Mutating a minibinder against the P-Rex1 DEP domain

The target was the DEP domain of mouse phosphatidylinositol 3,4,5-trisphosphate-dependent Rac exchanger 1 protein (P-Rex1).

Target sequence: MSKKVNLIKDRRRKLSTVPKCFLGNEFVAWLLEIGEISKTEEGVNLGQALLENGIIHHVSDKHQFKNEQVMYRFRY

Starting binder: SIPMLIKQLDKIMDGLVGNPARRRLTKRLIRVLFRFFMSGMITSDQLALYLSLVFARQMKANKNPKIRKKAKKKLKKVLKKIKKLPN

Structure prediction before any mutation:
């Protein structure tokens, strides 16, 4: 299961490909699946913490972490 | 071992963050970062870097310079071990 996690992948945005990104809603679902959280709000808080610590960023910048089909990437 | 490294990081966080809710959230963040690593989503170098960013933020929030210095010294030792984890 963990080796087949399809969270991080290249994704299409308009006419370009965004490499090695993940969707906010899929991140929260992954946290629920692995048992790290029990409520979606906890996943949103963790995603926001990743943003605030500079670990991930919005592909478009200036957005809060959302449990939606919004793209994020690891910084660095 | 990874559980031992997490335990060492948790102990540093206990000395660094007094607010229980912030401490709990930050400890969860540490575990999520290790889950990213164990799942192959990030490298051991990335894991060490991201952990350094997490702890730097908490150190900046702690106004006691002796606590910050002690935490930084302990953290350096743990991060050294983390960078040697096999990818």
């Amino acid at each position: 299961m963990s080796k087949k996690v399809n969270l991080i992948k290249d994704r299409r945005r308009k006419l370009s490909t965004v490499p090695k990104c993940f969707l906010g809603n899929e991140f929260v679902a992954w946290l629920l699946e692995i048992g790290e959280i029990s409520k979606t709000e906890e996943g949103v808080n963790l995603g926001q913490a990743l943003l605030e610590n500079g670990i991930i960023h919005h592909v478009s910048d200036k957005h809060q972490f959302k449990n939606e089909q919004v793209m994020y990437r690891f910084r660095y | 071992s990874i559980p031992m490294l997490i335990k060492q990081l948790d102990k540093i966080m206990d000395g660094l963050v007094g607010n229980p809710a912030r401490r709990r959230l930050t400890k969860r963040l540490i575990r999520v970062l290790f889950r990213f690593f164990m799942s192959g989503m990030i490298t051991s170098d990335q894991l060490a870097l991201y952990l350094s960013l997490v702890f730097a933020r908490q150190m900046k929030a702690n106004k006691n310079p002796k606590i910050r210095k002690k935490a930084k010294k302990k953290l350096k030792k743990v991060l050294k071990k983390i960078k040697k984890l096999p990818n």

All complexes described here were modeled, so both the structures and the binding outcomes are predictions rather than measurements.

1. R35K+S44A was made on the starting binder, the initial reference. Binder Arg35 lay against target Trp30 and Ile34 and hydrogen-bonded to the Ile34 backbone, while Ser44 had no stable contact. Predicted affinity decreased, and the pair was dropped. Lys35 kept Trp30 but lost Ile34, and it formed a salt bridge with target Glu36 as binder Arg31 lost its own. The new bridge may therefore have merely replaced an existing one.

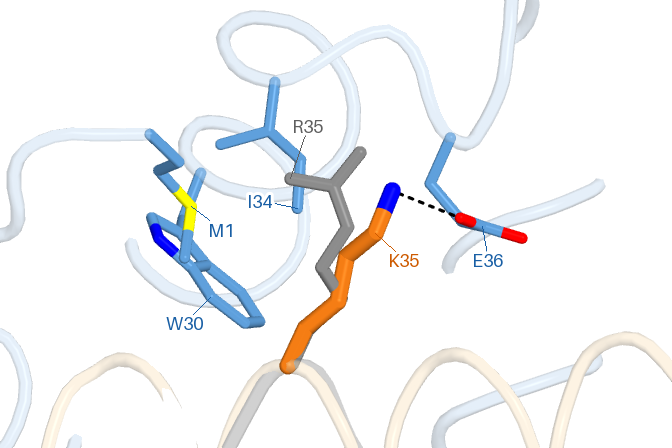
R35K near target Met1, Trp30, Ile34 and Glu36, with the old side chain gray, the new one orange and target residues blue. Here and below, any dashes link polar atoms that lie close in one sampled model; the text goes by what most predictions agree on, which may be fewer bonds.

2. L25I changed a binder leucine that rested on target Asn45 and Leu46. Computed binding stayed about level, so the reference was retained. Ile25 reached only Asn45, and binder Arg35 lost its hydrogen bond to target Ile34. Apparently neither lost contact was essential.

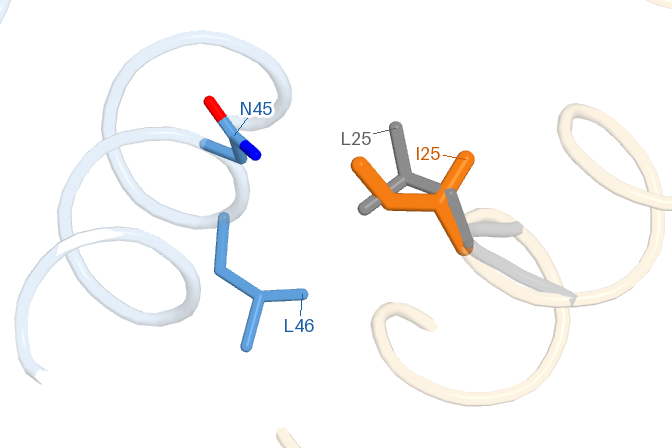
L25I beside target Asn45 and Leu46.

3. A21K+Y50D replaced binder Ala21, which had no lasting contact, and Tyr50, which touched target Ile55, Phe74 and Arg75 and hydrogen-bonded to the Arg75 backbone. The pair was predicted to be tolerated but was not kept. Lys21 found no partner, while Asp50 contacted Ile55 and hydrogen-bonded to target Tyr76. Binder Gln46 and Leu49 let go of Tyr76, and binder Met41 gained target Leu15, Ser16 and Val18, so gains may have offset losses.

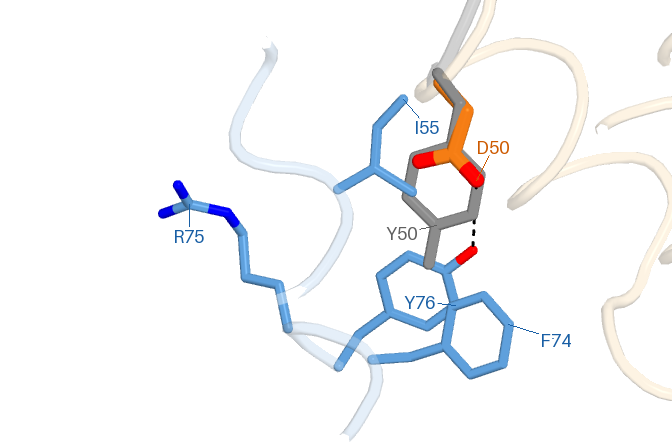
Y50D with target Ile55, Phe74, Arg75 and Tyr76.

4. R28A+R35A trimmed two binder arginines. Arg28 had a salt bridge to target Glu42 and a hydrogen bond to the Glu36 backbone, and Arg35 engaged target Trp30 and Ile34. Predicted affinity increased slightly, making this the reference. Ala28 only grazed the target and Ala35 kept Trp30, while binder Leu29 gained target Leu46 and binder Arg31 settled against Glu36. Closer packing may have outweighed the lost polar contacts, which often contribute little when exposed to water.

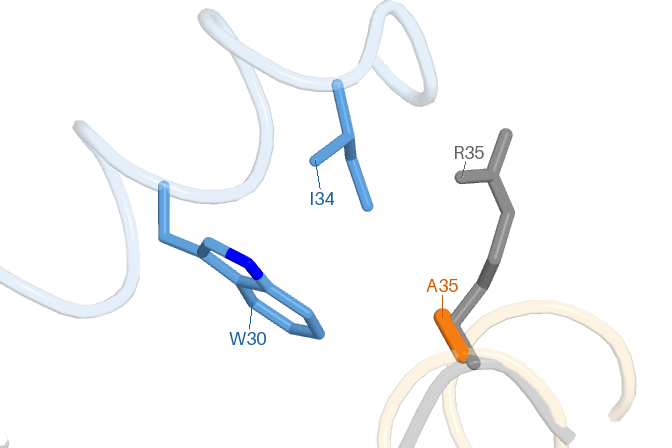
R35A next to target Trp30 and Ile34.

5. M38K put a charge in place of binder Met38, which had no persistent target contact. Computed binding probably went down, and the reference stood. Lys38 also stayed clear of the target. Binder Arg31 lost target Glu36 and binder Tyr50 gained a hydrogen bond to the target Tyr76 backbone, but nothing at the mutated site explained the result.

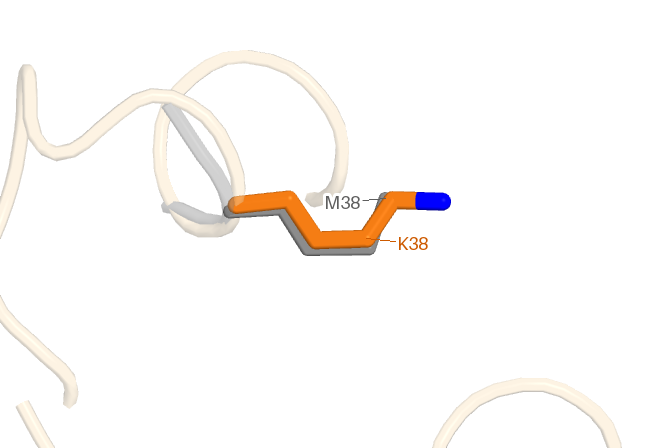
M38K, with no target residue close enough to draw.

6. M4K+V54I altered binder Met4, which lacked a regular partner, and Val54, which sat against target Asn53. Predicted affinity was essentially unchanged, and neither mutation was kept. Lys4 made no stable contact, while the larger Ile54 added target Ile55. Any benefit may have been canceled by binder Arg31 separating from target Glu36.

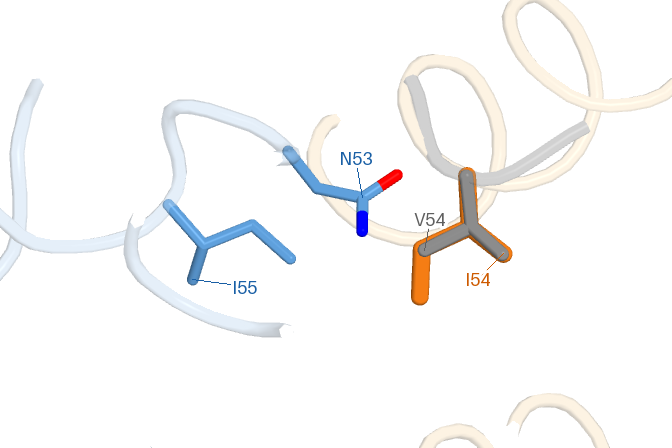
V54I alongside target Asn53 and Ile55.

7. A35R restored the original binder arginine where alanine touched only target Trp30. The reversal was predicted to be tolerated, and Ala35 stayed in the reference. Arg35 spread over target Trp30, Ile34 and Glu36, forming a salt bridge with the last. Since these contacts brought no clear change, the slight gain in variant 4 perhaps owed more to R28A.

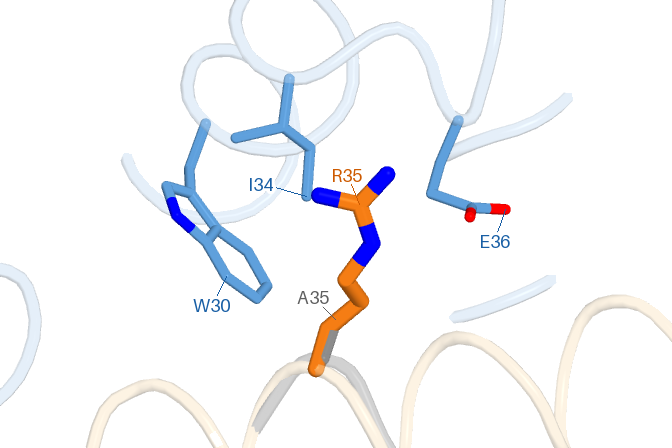
A35R with target Trp30, Ile34 and Glu36.

8. A35S+L53R changed binder Ala35, on target Trp30, and Leu53, which skimmed target Asn53, Gly54, Ile55 and Tyr76. Computed binding hardly moved, leaving the reference in place. Ser35 kept Trp30, and Arg53 hydrogen-bonded to the backbones of Gly54 and Tyr76. Binder Gln46 and Leu49 lost their hold on Tyr76, which suggests an exchange of contacts with no net benefit.

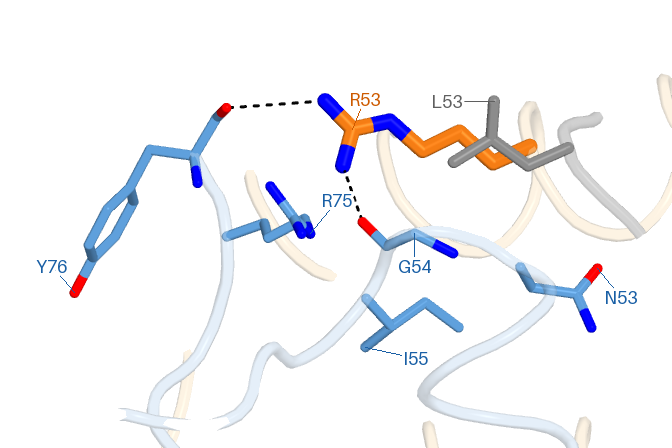
L53R among target Asn53, Gly54, Ile55, Arg75 and Tyr76.

9. T43S+S44A modified binder Thr43 and Ser44, where a loop enters the third helix and neither consistently met the target. Predicted affinity remained similar, and the pair was not carried forward. The new residues were equally uninvolved, as one might expect of small changes outside the interface.

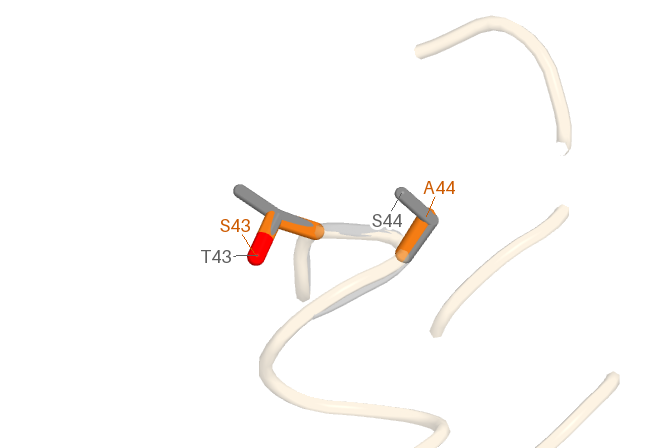
T43S+S44A, with no target residue within drawing distance.

10. F36M+M38K replaced binder Phe36, nestled among target Phe27, Trp30, Leu50 and Phe74, together with the noncontacting Met38. The combination was predicted to strengthen binding and became the reference. Met36 kept the aromatic partners but not Leu50, Lys38 made no stable contact, and binder Met41 gained target Val5. Because M38K alone was probably unfavorable, F36M is the likelier cause. A flexible methionine may fit between these rings more comfortably than a rigid phenyl group.

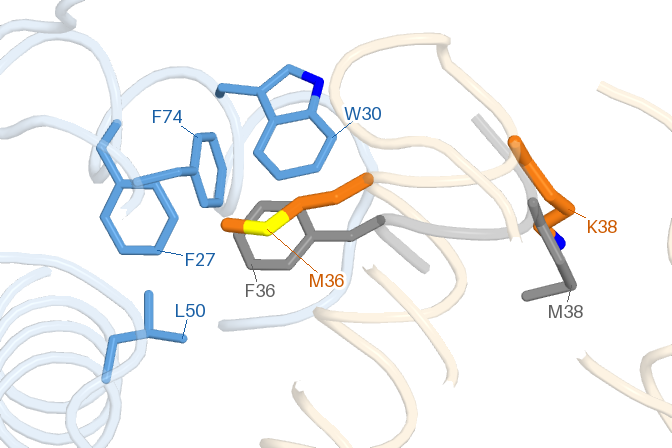
F36M+M38K with target Phe27, Trp30, Leu50 and Phe74.

11. M36Y+Y50K changed binder Met36, against target Phe27, Trp30 and Phe74, and Tyr50, by then against target Ile55, Phe74 and Tyr76. Predicted affinity decreased sharply, and the variant was discarded. The binder could not be placed reliably, so its new contacts were uncertain. Bringing a hydroxyl and a charge into neighboring hydrophobic sites plausibly disrupted the interface, though the two effects could not be separated.

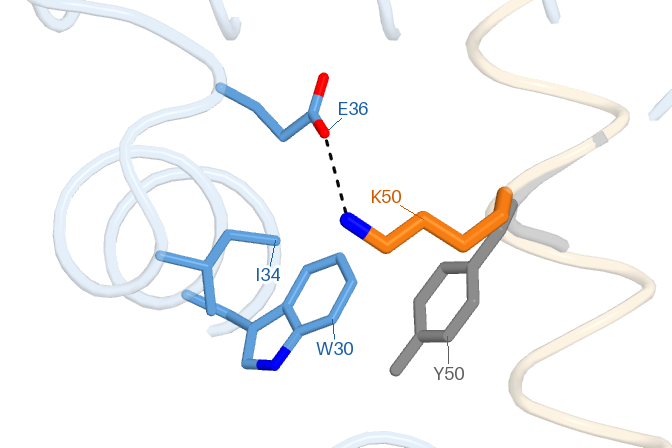
Y50K, with the previous binder laid onto the new pose, near target Trp30, Ile34 and Glu36.

12. Y50F+R57K removed the hydroxyl from binder Tyr50, on target Ile55, Phe74 and Tyr76, and shortened Arg57, which lay along target Glu52 and hydrogen-bonded to its backbone. Computed binding went down, so the reference held. Phe50 kept the same partners, whereas Lys57 retained the hydrogen bond without the packing, and binder Val54 lost target Asn53. Looser packing along this helix may be responsible, but neither mutation was tested alone.

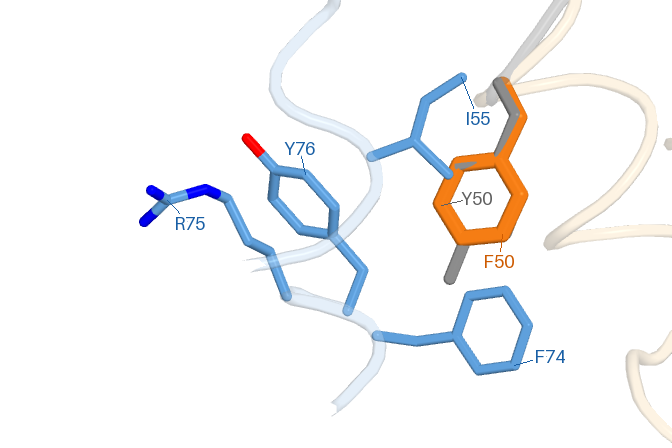
Y50F beside target Ile55, Phe74, Arg75 and Tyr76.

13. L53R, this time alone, replaced the binder leucine that brushed target Asn53, Gly54, Ile55 and Tyr76. It was predicted to weaken binding and was dropped. Arg53 hydrogen-bonded to the target backbone at Gly54, Arg75 and Tyr76, but binder Gln46 lost its bond to Tyr76 and binder Arg31 its bridge to target Glu36. The new bonds seemingly came at the expense of existing ones, an exchange that had only broken even in the different background of variant 8.

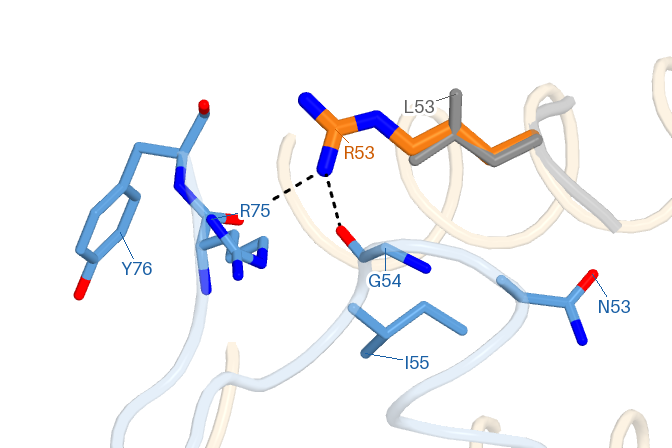
L53R near target Asn53, Gly54, Ile55, Arg75 and Tyr76.

14. L53K+R57K put lysines at binder Leu53, loosely touching target Asn53 to Ile55 and Tyr76, and at Arg57, on target Glu52. The pair was predicted to be damaging and was not kept. Lys53 only grazed Asn53 and Gly54, and Lys57 again kept just the backbone hydrogen bond. The polar links of binder Arg31 and Gln46 also disappeared, so the lysines probably offered too little in return.

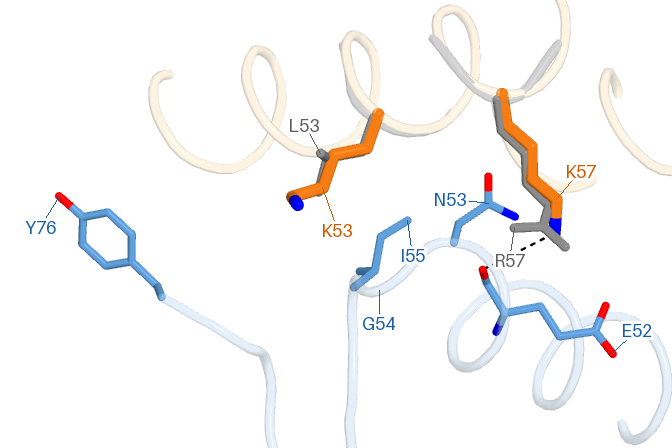
L53K+R57K with target Glu52, Asn53, Gly54, Ile55 and Tyr76.

15. A28Y+V54T enlarged binder Ala28, just within reach of target Leu46, and introduced a hydroxyl at Val54, on target Asn53. Computed binding was about the same, and the reference remained. Tyr28 leaned on Leu46 while binder Leu29 lost target Leu46 and Ala49, and Thr54 made only marginal contact. The tyrosine may simply have taken over packing that Leu29 had supplied.

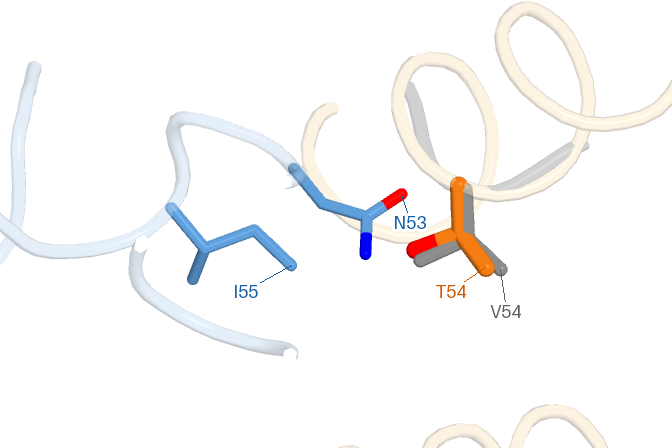
V54T next to target Asn53 and Ile55.

16. L25R+M36W replaced binder Leu25, on target Asn45 and Leu46, and Met36, among target Phe27, Trp30 and Phe74. Computed binding went down steeply, and the variant was rejected. Trp36 added target Phe22 and Leu50, but Arg25 scarcely reached Leu46 and binder Leu29 lost target Leu46 and Ala49. The bulky indole may have shifted the helix, the arginine may have suited the nonpolar patch poorly, or both.

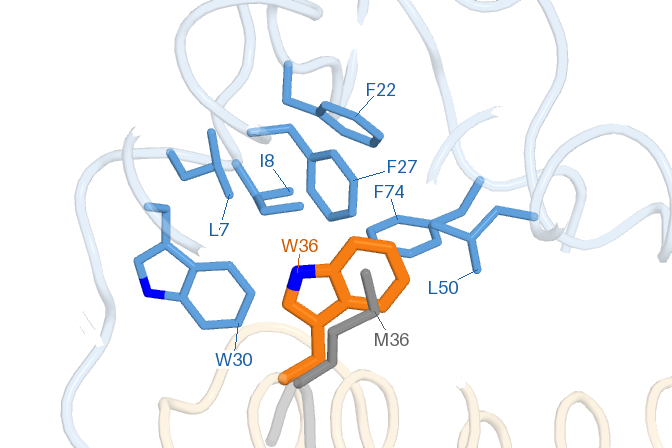
M36W amid target Leu7, Ile8, Phe22, Phe27, Trp30, Leu50 and Phe74.

17. L49M exchanged the binder leucine resting on target Tyr76 for methionine. Predicted affinity decreased greatly, so Leu49 stayed. Met49 hardly met Tyr76, and binder Met41 lost target Val5. The branched leucine may fit the ring better, but variants 3 and 8 lost this contact without a net penalty, so the contacts do not explain the size of the drop.

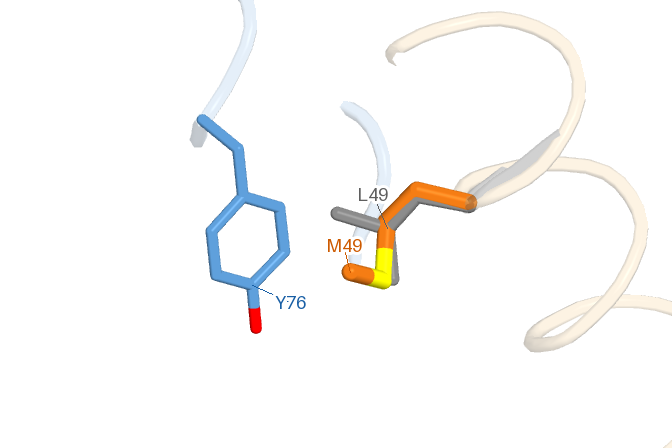
L49M beside target Tyr76.

18. R57L replaced the binder arginine that ran along target Glu52 and hydrogen-bonded to its backbone. The mutation was predicted to be advantageous and entered the reference. Leu57 only lightly touched target Glu52 and Asn53, and binder Met41 lost target Val5, so added contacts did not account for the gain. Leucine favors helices and has less flexibility to lose than arginine or lysine, which may have helped.

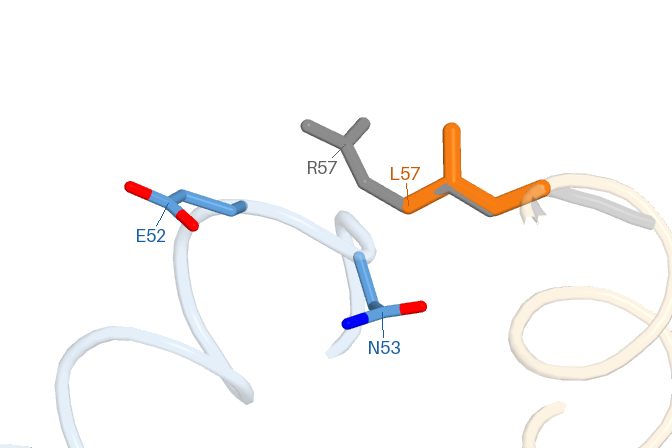
R57L near target Glu52 and Asn53.

The best design was variant 18, carrying R28A+R35A+F36M+M38K+R57L. Its predicted binding was far better than that of the starting binder, and its interface was modeled with confidence.

Final binder: SIPMLIKQLDKIMDGLVGNPARRRLTKALIRVLFAMFKSGMITSDQLALYLSLVFALQMKANKNPKIRKKAKKKLKKVLKKIKKLPN

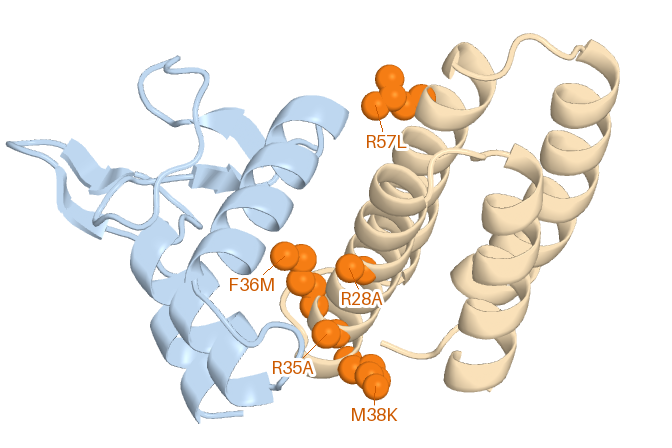
The final complex, with the target pale blue, the binder pale orange and side chains that differ from the start as orange spheres.

For this target, the predictions favor a mostly hydrophobic face built from two helices and their connecting loop. On the binder's second helix, aliphatic Leu25 and Leu29 cover the target around Leu46, Val32 meets Phe27 and Leu31, and Leu33 meets Ile55. Binder position 36 appears best served by a flexible, medium-sized methionine against target Phe27, Trp30 and Phe74. In the loop, binder Met41 covers target Leu7, Ile8 and Trp30, and binder Ile42 touches Phe74. On the third helix, the favored arrangement keeps Leu49 on target Tyr76, Tyr50 on target Ile55 and Phe74, and Val54 on target Asn53, although position 50 tolerated aspartate in one pair and position 54 accepted isoleucine or threonine.

Around that face, the best design retains polar links from binder Arg31 to target Glu36 and from binder Gln46 to the target Tyr76 backbone. Alanine suffices at binder positions 28 and 35, and leucine is preferred at 57. The predictions argue against methionine at 49 and give no support to a positive charge at 53. They also disfavor tyrosine or tryptophan at 36, arginine at 25 and lysine at 35, 50 or 57, though these were seen only in pairs. Extra hydrogen bonds and salt bridges did not by themselves raise predicted affinity.